# Nanobody edits against a PilZ domain-containing protein

The target is a PilZ domain-containing protein from Microbacteriaceae.

Target sequence: MTTTRPDEIRPDKATPTEPLAYPVPFLFDRSAPPRYRLRNASLETLTGIRFSLLGAGSMPVQAPITLGPGETAEIRIHGNDLARSTVLVVRWHRDNGDEYLWRASF

Starting nanobody, numbered sequentially along the chain: DVQLVESGGGLVQAGGSLRLSCAASGFTFSNYQMYWGRQAPGKGREWVSGISGDGSKTAYASSVKGRFTISRDNAKNTLYLQMNNLKPEDTALYYCAKFDLGGGAYEYWGQGTQVTVSS

All structures and binding effects here are predicted by computer, not measured in a laboratory.

## Y35E + F99Q

Problem: The nanobody's Tyr35, in CDR1, grazes target Arg39, while Phe99, in CDR3, rests against target Leu27 and Ala41. How does Y35E + F99Q compare with the starting sequence on predicted binding?

Solution: It comes out ahead and becomes the parent sequence. Glu35 forms a salt bridge with Arg39, Gln99 makes only faint contacts, and the pose shifts so that binder Leu101 reaches Ala41. The charge pair plausibly helps, though neither edit is tested alone.

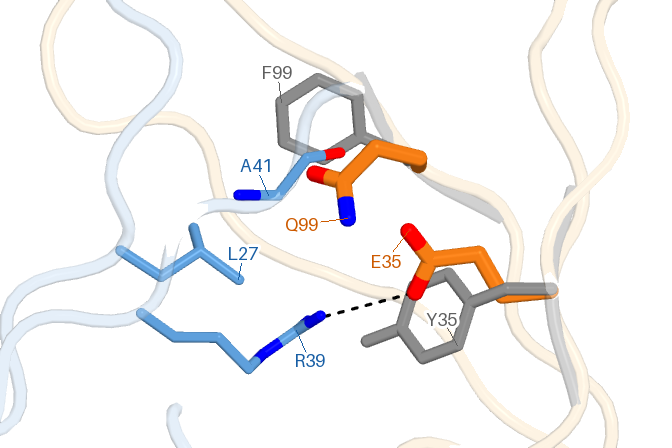
Y35E + F99Q near target Leu27, Arg39 and Ala41 (blue), with old side chains (gray) overlaid on the new pose and its side chains (orange). Dashes in these pictures mark polar contacts in a single prediction; the text counts only contacts that most of the models share.

## Y32W + Y106L

Problem: Binder Tyr32, in CDR1, has no steady contact, and Tyr106, in CDR3, brushes target Leu27. Is the Y32W + Y106L mutant predicted to hold on more tightly?

Solution: Seemingly not; its grip stays similar, and the parent sequence stands. Trp32 reaches target Pro19 while Leu106 loses touch, so a new contact need not bring a net gain.

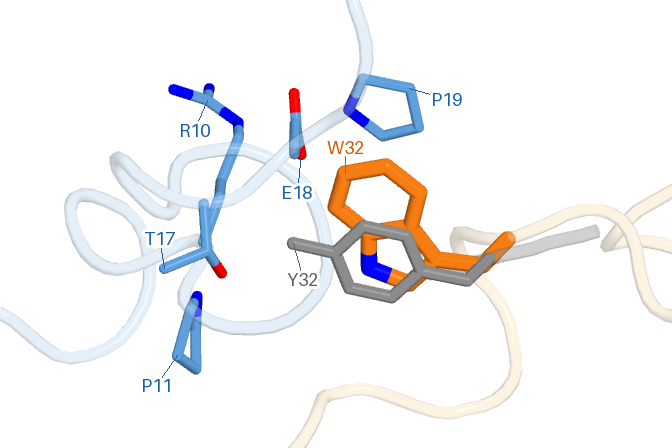
Y32W with target Arg10, Pro11, Glu18 and Pro19.

## Q33H + Q99F + G102S

Problem: In CDR1, Gln33 hydrogen-bonds to the backbone of target Ala41 and leans on Leu43. In CDR3, Gln99 skims target Leu27, Arg39 and Ala41, and Gly102 skims target Pro23 and Val24. If we make Q33H + Q99F + G102S, do we lose affinity?

Solution: Yes, predicted affinity falls sharply. Phe99 regains its packing, but His33 lacks the hydrogen bond, and binder Leu101 leaves target Pro25 and Ala41. These losses may be responsible, though this mutant cannot single out one edit.

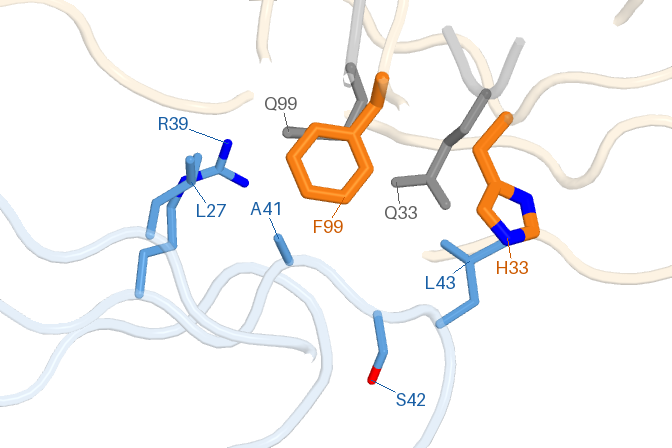
Q33H + Q99F with target Leu27, Arg39, Ala41 and Leu43.

## N31Y + Y108K

Problem: Asn31, in CDR1, lightly touches target Pro16, and Tyr108, in CDR3, has no lasting contact. How does N31Y + Y108K stack up against the parent sequence?

Solution: Predicted binding is roughly level, so neither edit is kept. Tyr31 lies against target Lys13, and binder Gly102 gains a backbone hydrogen bond with target Val24, without evident benefit. Lys108 stays off the target.

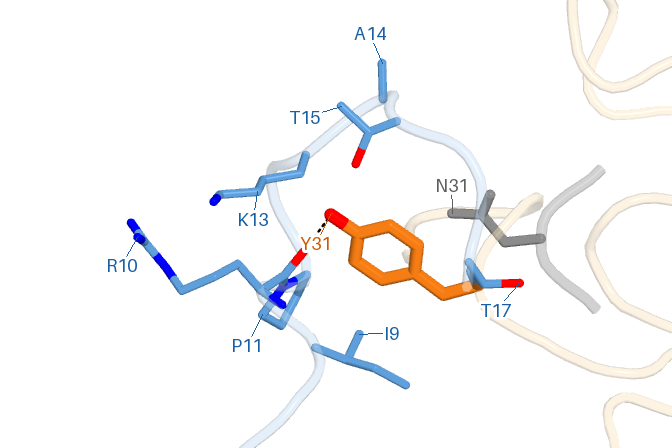
N31Y with target Ile9, Pro11, Lys13 and Thr15.

## G102S

Problem: Binder Gly102 only just meets target Pro23 and Val24. If we make G102S alone, do we lose affinity?

Solution: No, predicted affinity is kept, and the parent sequence stays. Ser102 has no steady contact. This tolerance suggests that the triple mutant suffers from Q33H, Q99F or both.

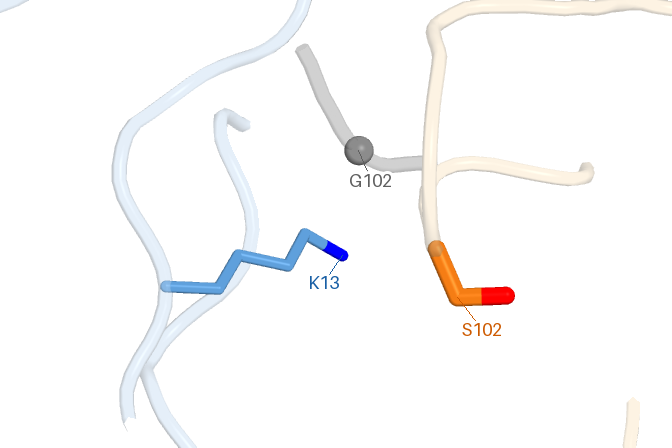
G102S with target Lys13, the old binder overlaid on the new pose.

## L101F

Problem: Leu101, in CDR3, sits against target Pro23, Pro25 and Ala41. Does the L101F mutant hold the target more tightly?

Solution: Seemingly yes, by prediction, and it becomes the parent sequence. Phe101 keeps the same three partners. Aromatic faces stack well on proline rings, which may give a better fit on this nonpolar patch.

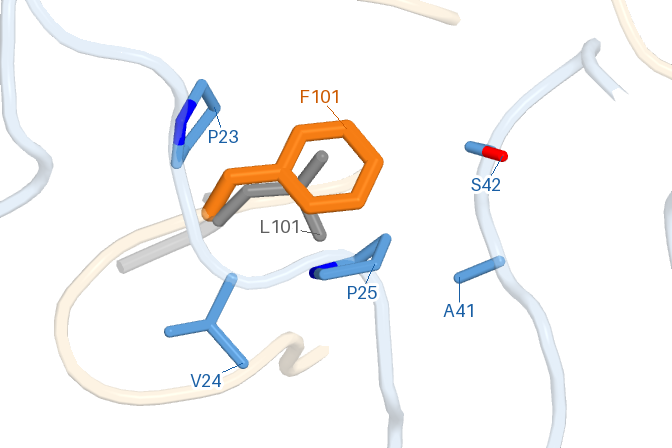
L101F with target Pro23, Pro25 and Ala41.

## G103D

Problem: Gly103, in CDR3, grazes the target's Trp102. Where does G103D stand against the parent sequence on predicted binding?

Solution: Roughly level, and it is set aside. Asp103 hydrogen-bonds to that tryptophan, but the cost of stripping water from a carboxylate may offset the bond.

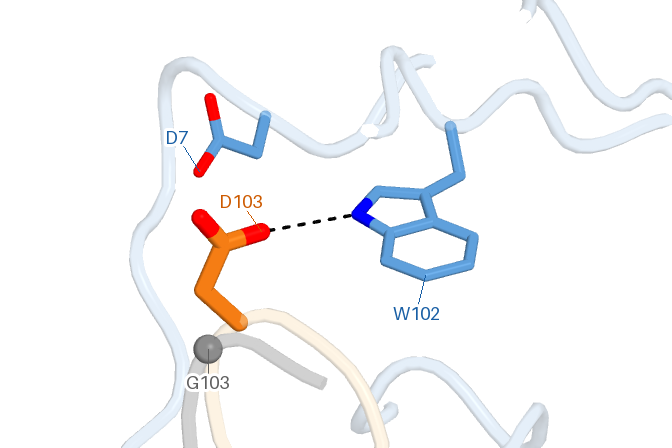
G103D with target Asp7 and Trp102, the old binder overlaid on the new pose.

## Q33F

Problem: Binder Gln33 bonds to the backbone of target Ala41 and contacts Leu43. Does Q33F tighten the hold?

Solution: Seemingly not; the predicted grip loosens greatly. No reliable pose emerges, so the new contacts are uncertain. A phenyl ring cannot replace the amide's hydrogen bond, which is one likely cause.

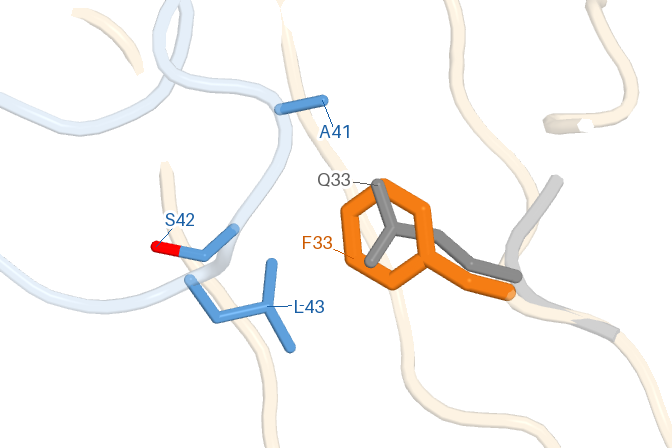
Q33F with target Ala41, Ser42 and Leu43.

## G50P

Problem: Gly50, in CDR2, makes slight contact with target Leu43. If we make G50P, do we lose affinity?

Solution: Yes, predicted affinity falls steeply, even though Pro50 packs against Leu43. The contacts do not explain this. Proline restricts the backbone and removes its amide hydrogen, so it may distort the nanobody.

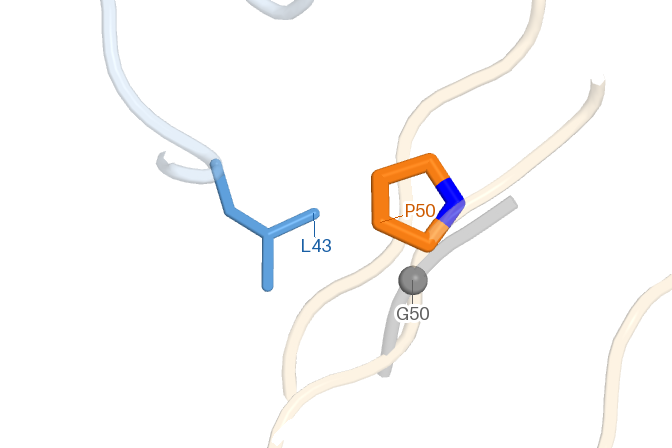
G50P with target Leu43.

## Q33L

Problem: Binder Gln33 offers a hydrogen bond to target Ala41 and packing to target Leu43. How does Q33L, similar in size but nonpolar, compare on predicted binding?

Solution: It falls behind the parent sequence. Leu33 still meets Leu43 but cannot bond to Ala41, and binder Phe101 and Ala105 lose target Pro25 and Leu27, respectively. The glutamine's bond probably helps seat the whole nanobody.

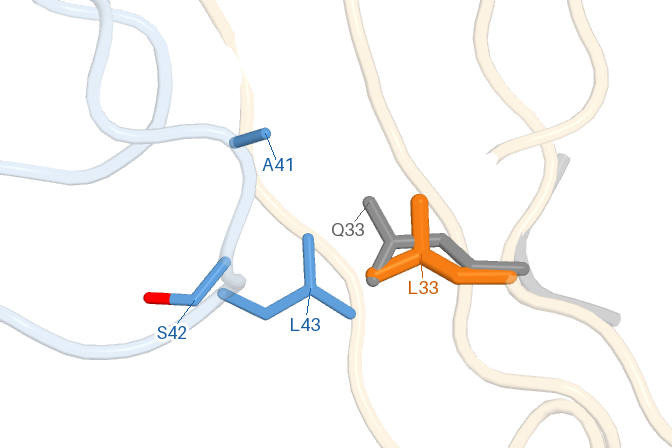
Q33L with target Ala41, Ser42 and Leu43.

## Q33L + A105W

Problem: Binder Gln33 engages target Ala41 and Leu43. Ala105, in CDR3, nestles against target Phe26 and Leu27, with a backbone-to-backbone hydrogen bond to Phe26. Does Q33L + A105W hold on more tightly?

Solution: Seemingly not; its modelled grip loosens. Leu33 retains only Leu43, and Trp105 merely brushes target Phe28. Because Q33L is unfavorable by itself, the tryptophan's share is unclear.

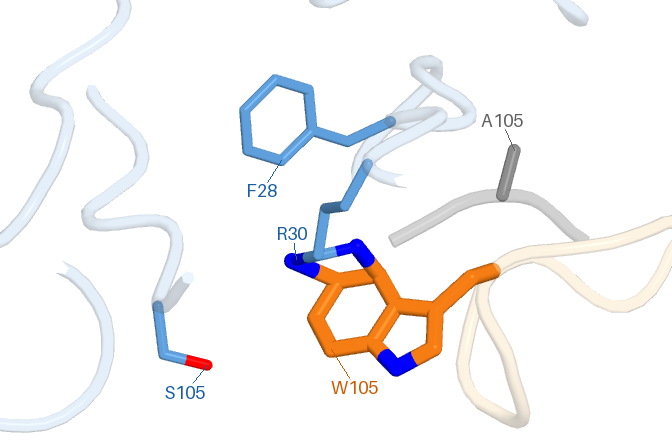
A105W with target Phe28, Arg30 and Ser105, the old binder overlaid on the new pose.

## Q99V

Problem: Binder Gln99 faintly touches target Arg39 and Ala41. Does Q99V cost us affinity?

Solution: No, we gain predicted affinity, and this mutant becomes the parent sequence. Val99 only grazes Ala41, so contacts do not account for the gain. A compact, branched side chain may support the base of CDR3.

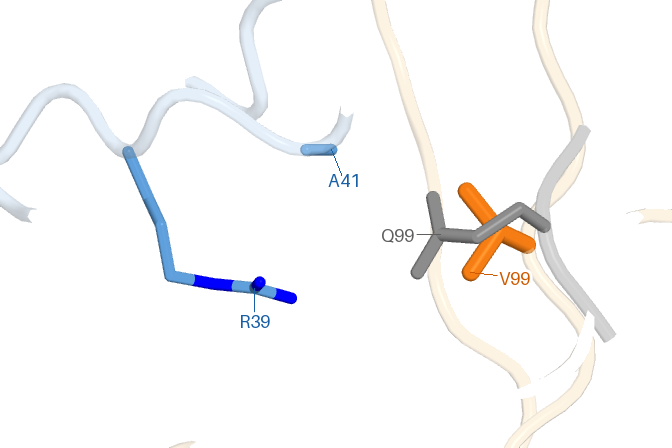
Q99V with target Arg39 and Ala41.

## D54E + G103D + Y106S

Problem: Asp54, in CDR2, has no steady contact. In CDR3, the Gly103 backbone now hydrogen-bonds to target Trp102, and Tyr106 skims target Leu27. How does D54E + G103D + Y106S stack up on predicted binding?

Solution: It moves ahead, and all three edits enter the parent sequence. Glu54 stays off the target, Asp103 bonds to Trp102, and Ser106 still skims Leu27. These similar contacts leave the gain unexplained, and G103D alone is neutral in an earlier parent sequence.

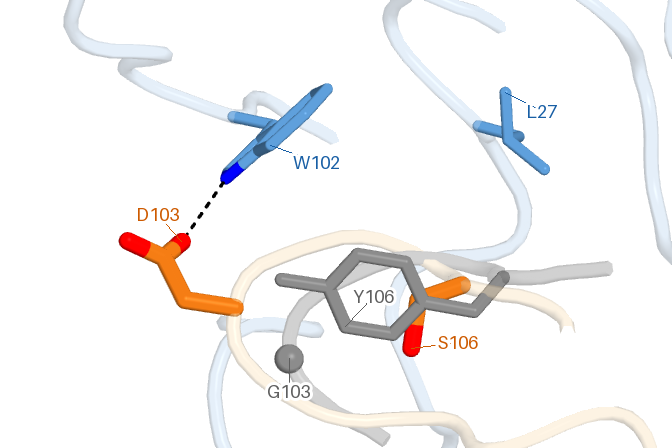
G103D + Y106S with target Leu27 and Trp102.

## E107D

Problem: Glu107, in CDR3, lies along target Leu27 and forms a salt bridge with target Arg39. Does the E107D mutant grip more tightly?

Solution: Seemingly not; its predicted hold weakens. Asp107 keeps the bridge but loses Leu27. CDR3 gains contact with target Ser42 and a salt bridge to target Arg30, yet loses Pro23 and its hydrogen bonds to Phe26 and Trp102. The shorter side chain may pull the loop out of place.

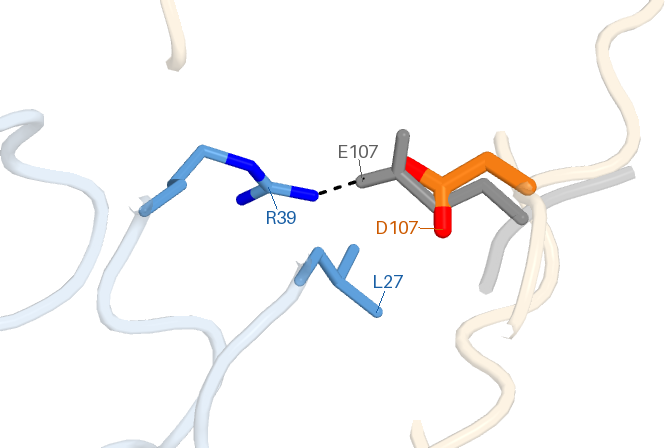
E107D with target Leu27 and Arg39.

## A59V + F101H

Problem: Ala59, in CDR2, contacts target Pro69, and binder Phe101 covers target Pro23, Pro25 and Ala41. If we make A59V + F101H, do we lose affinity?

Solution: Yes, computed affinity falls. Val59 adds target Leu43, but His101 keeps only Pro23. The smaller, more polar ring probably suits this patch less well, although the edits are not separated.

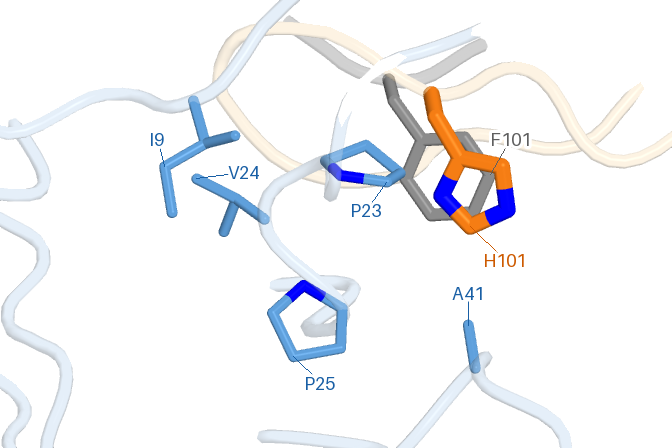
F101H with target Pro23, Pro25 and Ala41.

## A105W

Problem: Binder Ala105 pairs its backbone with target Phe26 and rests on Leu27. How does A105W alone fare against the parent sequence?

Solution: It lands far behind on predicted binding. Trp105 trades both contacts for target Phe28, and binder Asp103 loses its bond to target Trp102. The bulky ring likely displaces CDR3. The penalty is milder alongside Q33L in an earlier parent sequence, so context may matter.

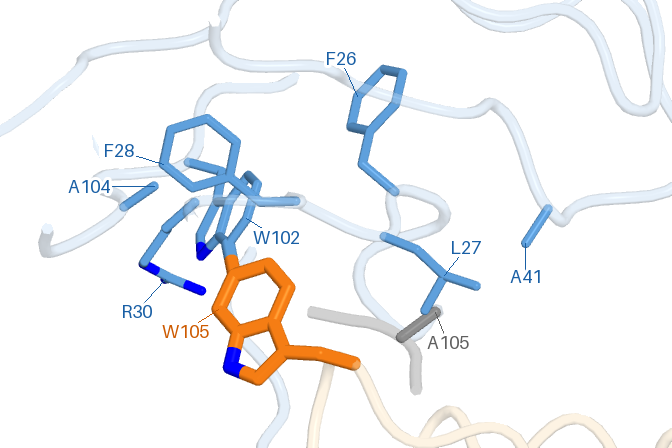
A105W with target Phe26, Leu27, Phe28 and Trp102.

## G104R

Problem: Gly104, in CDR3, brushes target Val24, Phe26 and Trp102. Does the G104R mutant hold on more tightly?

Solution: Seemingly not; its predicted grip stays similar, and the edit is dropped. Arg104 hydrogen-bonds to target Ser105 and the backbone of target Phe106, but presses against the target's like-charged Arg30. Binder Ala105 also loses its bond to Phe26, so gains and costs may cancel.

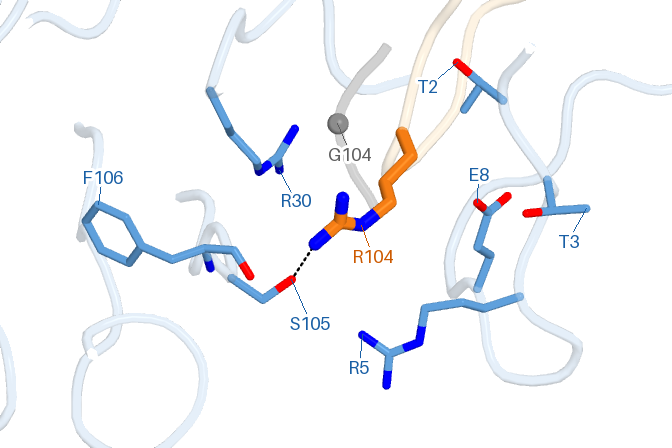
G104R with target Arg30, Ser105 and Phe106.

## N31H + E35F + G104R

Problem: Binder Asn31 now has no steady contact, Glu35 pairs with target Arg39, and Gly104 grazes target Val24, Phe26 and Trp102. Does N31H + E35F + G104R cost affinity?

Solution: Yes, predicted affinity falls. His31 stays free, and Phe35 scarcely meets Arg39. Arg104 again contacts target Arg30 and Ser105, and binder Ala105 loses its backbone bond. Since G104R alone is neutral, the missing salt bridge is the likeliest cause.

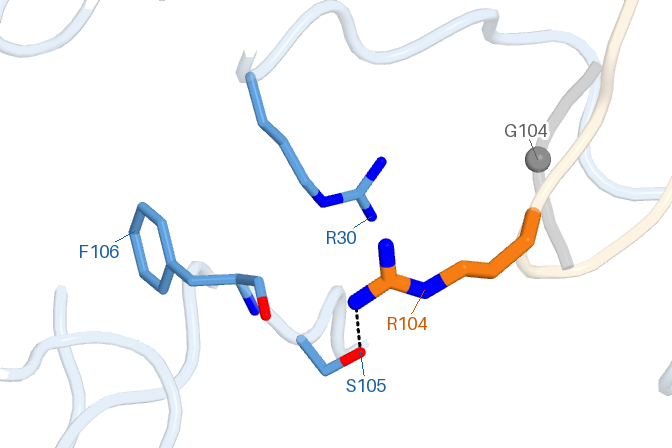
G104R with target Arg30, Ser105 and Phe106, the old binder overlaid on the new pose.

## What this target wants

The best design carries Y35E + D54E + F99V + L101F + G103D + Y106S. It is predicted to bind far better than the start, with a confidently modelled interface.

Final sequence: DVQLVESGGGLVQAGGSLRLSCAASGFTFSNYQMEWGRQAPGKGREWVSGISGEGSKTAYASSVKGRFTISRDNAKNTLYLQMNNLKPEDTALYYCAKVDFGDGASEYWGQGTQVTVSS

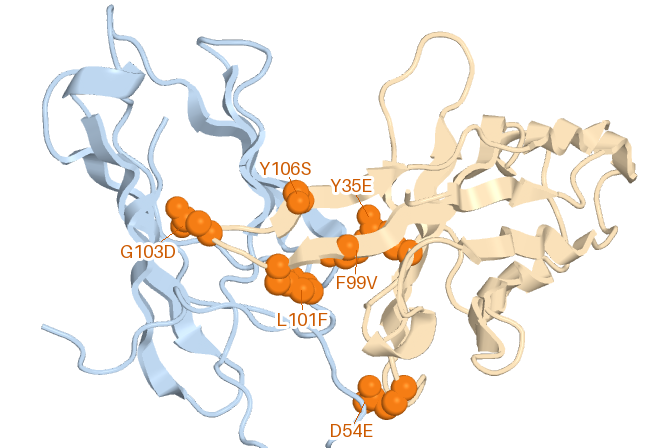
The final complex, with the target pale blue, the binder pale orange and side chains that differ from the start as orange spheres.

The predictions favor glutamates at binder positions 35 and 107, both paired with target Arg39, with Glu107 long enough to lie on Leu27. They favor Gln33 for its bond to the target's Ala41 backbone, and Phe101 over target Pro23 and Pro25. Compact side chains suit positions 99 and 105: valine at the first, and alanine at the second, beside the target strand at Phe26 and Leu27. Binder Trp47 and Ala59 on target Pro69, and Asp103 on target Trp102, complete the interface.

The predictions disfavor replacing Gln33, shortening Glu107, and placing proline at 50 or tryptophan at 105. Combined edits also argue against Phe35 and His101. Added contacts from binder positions 31, 32 and 104 bring no predicted gain.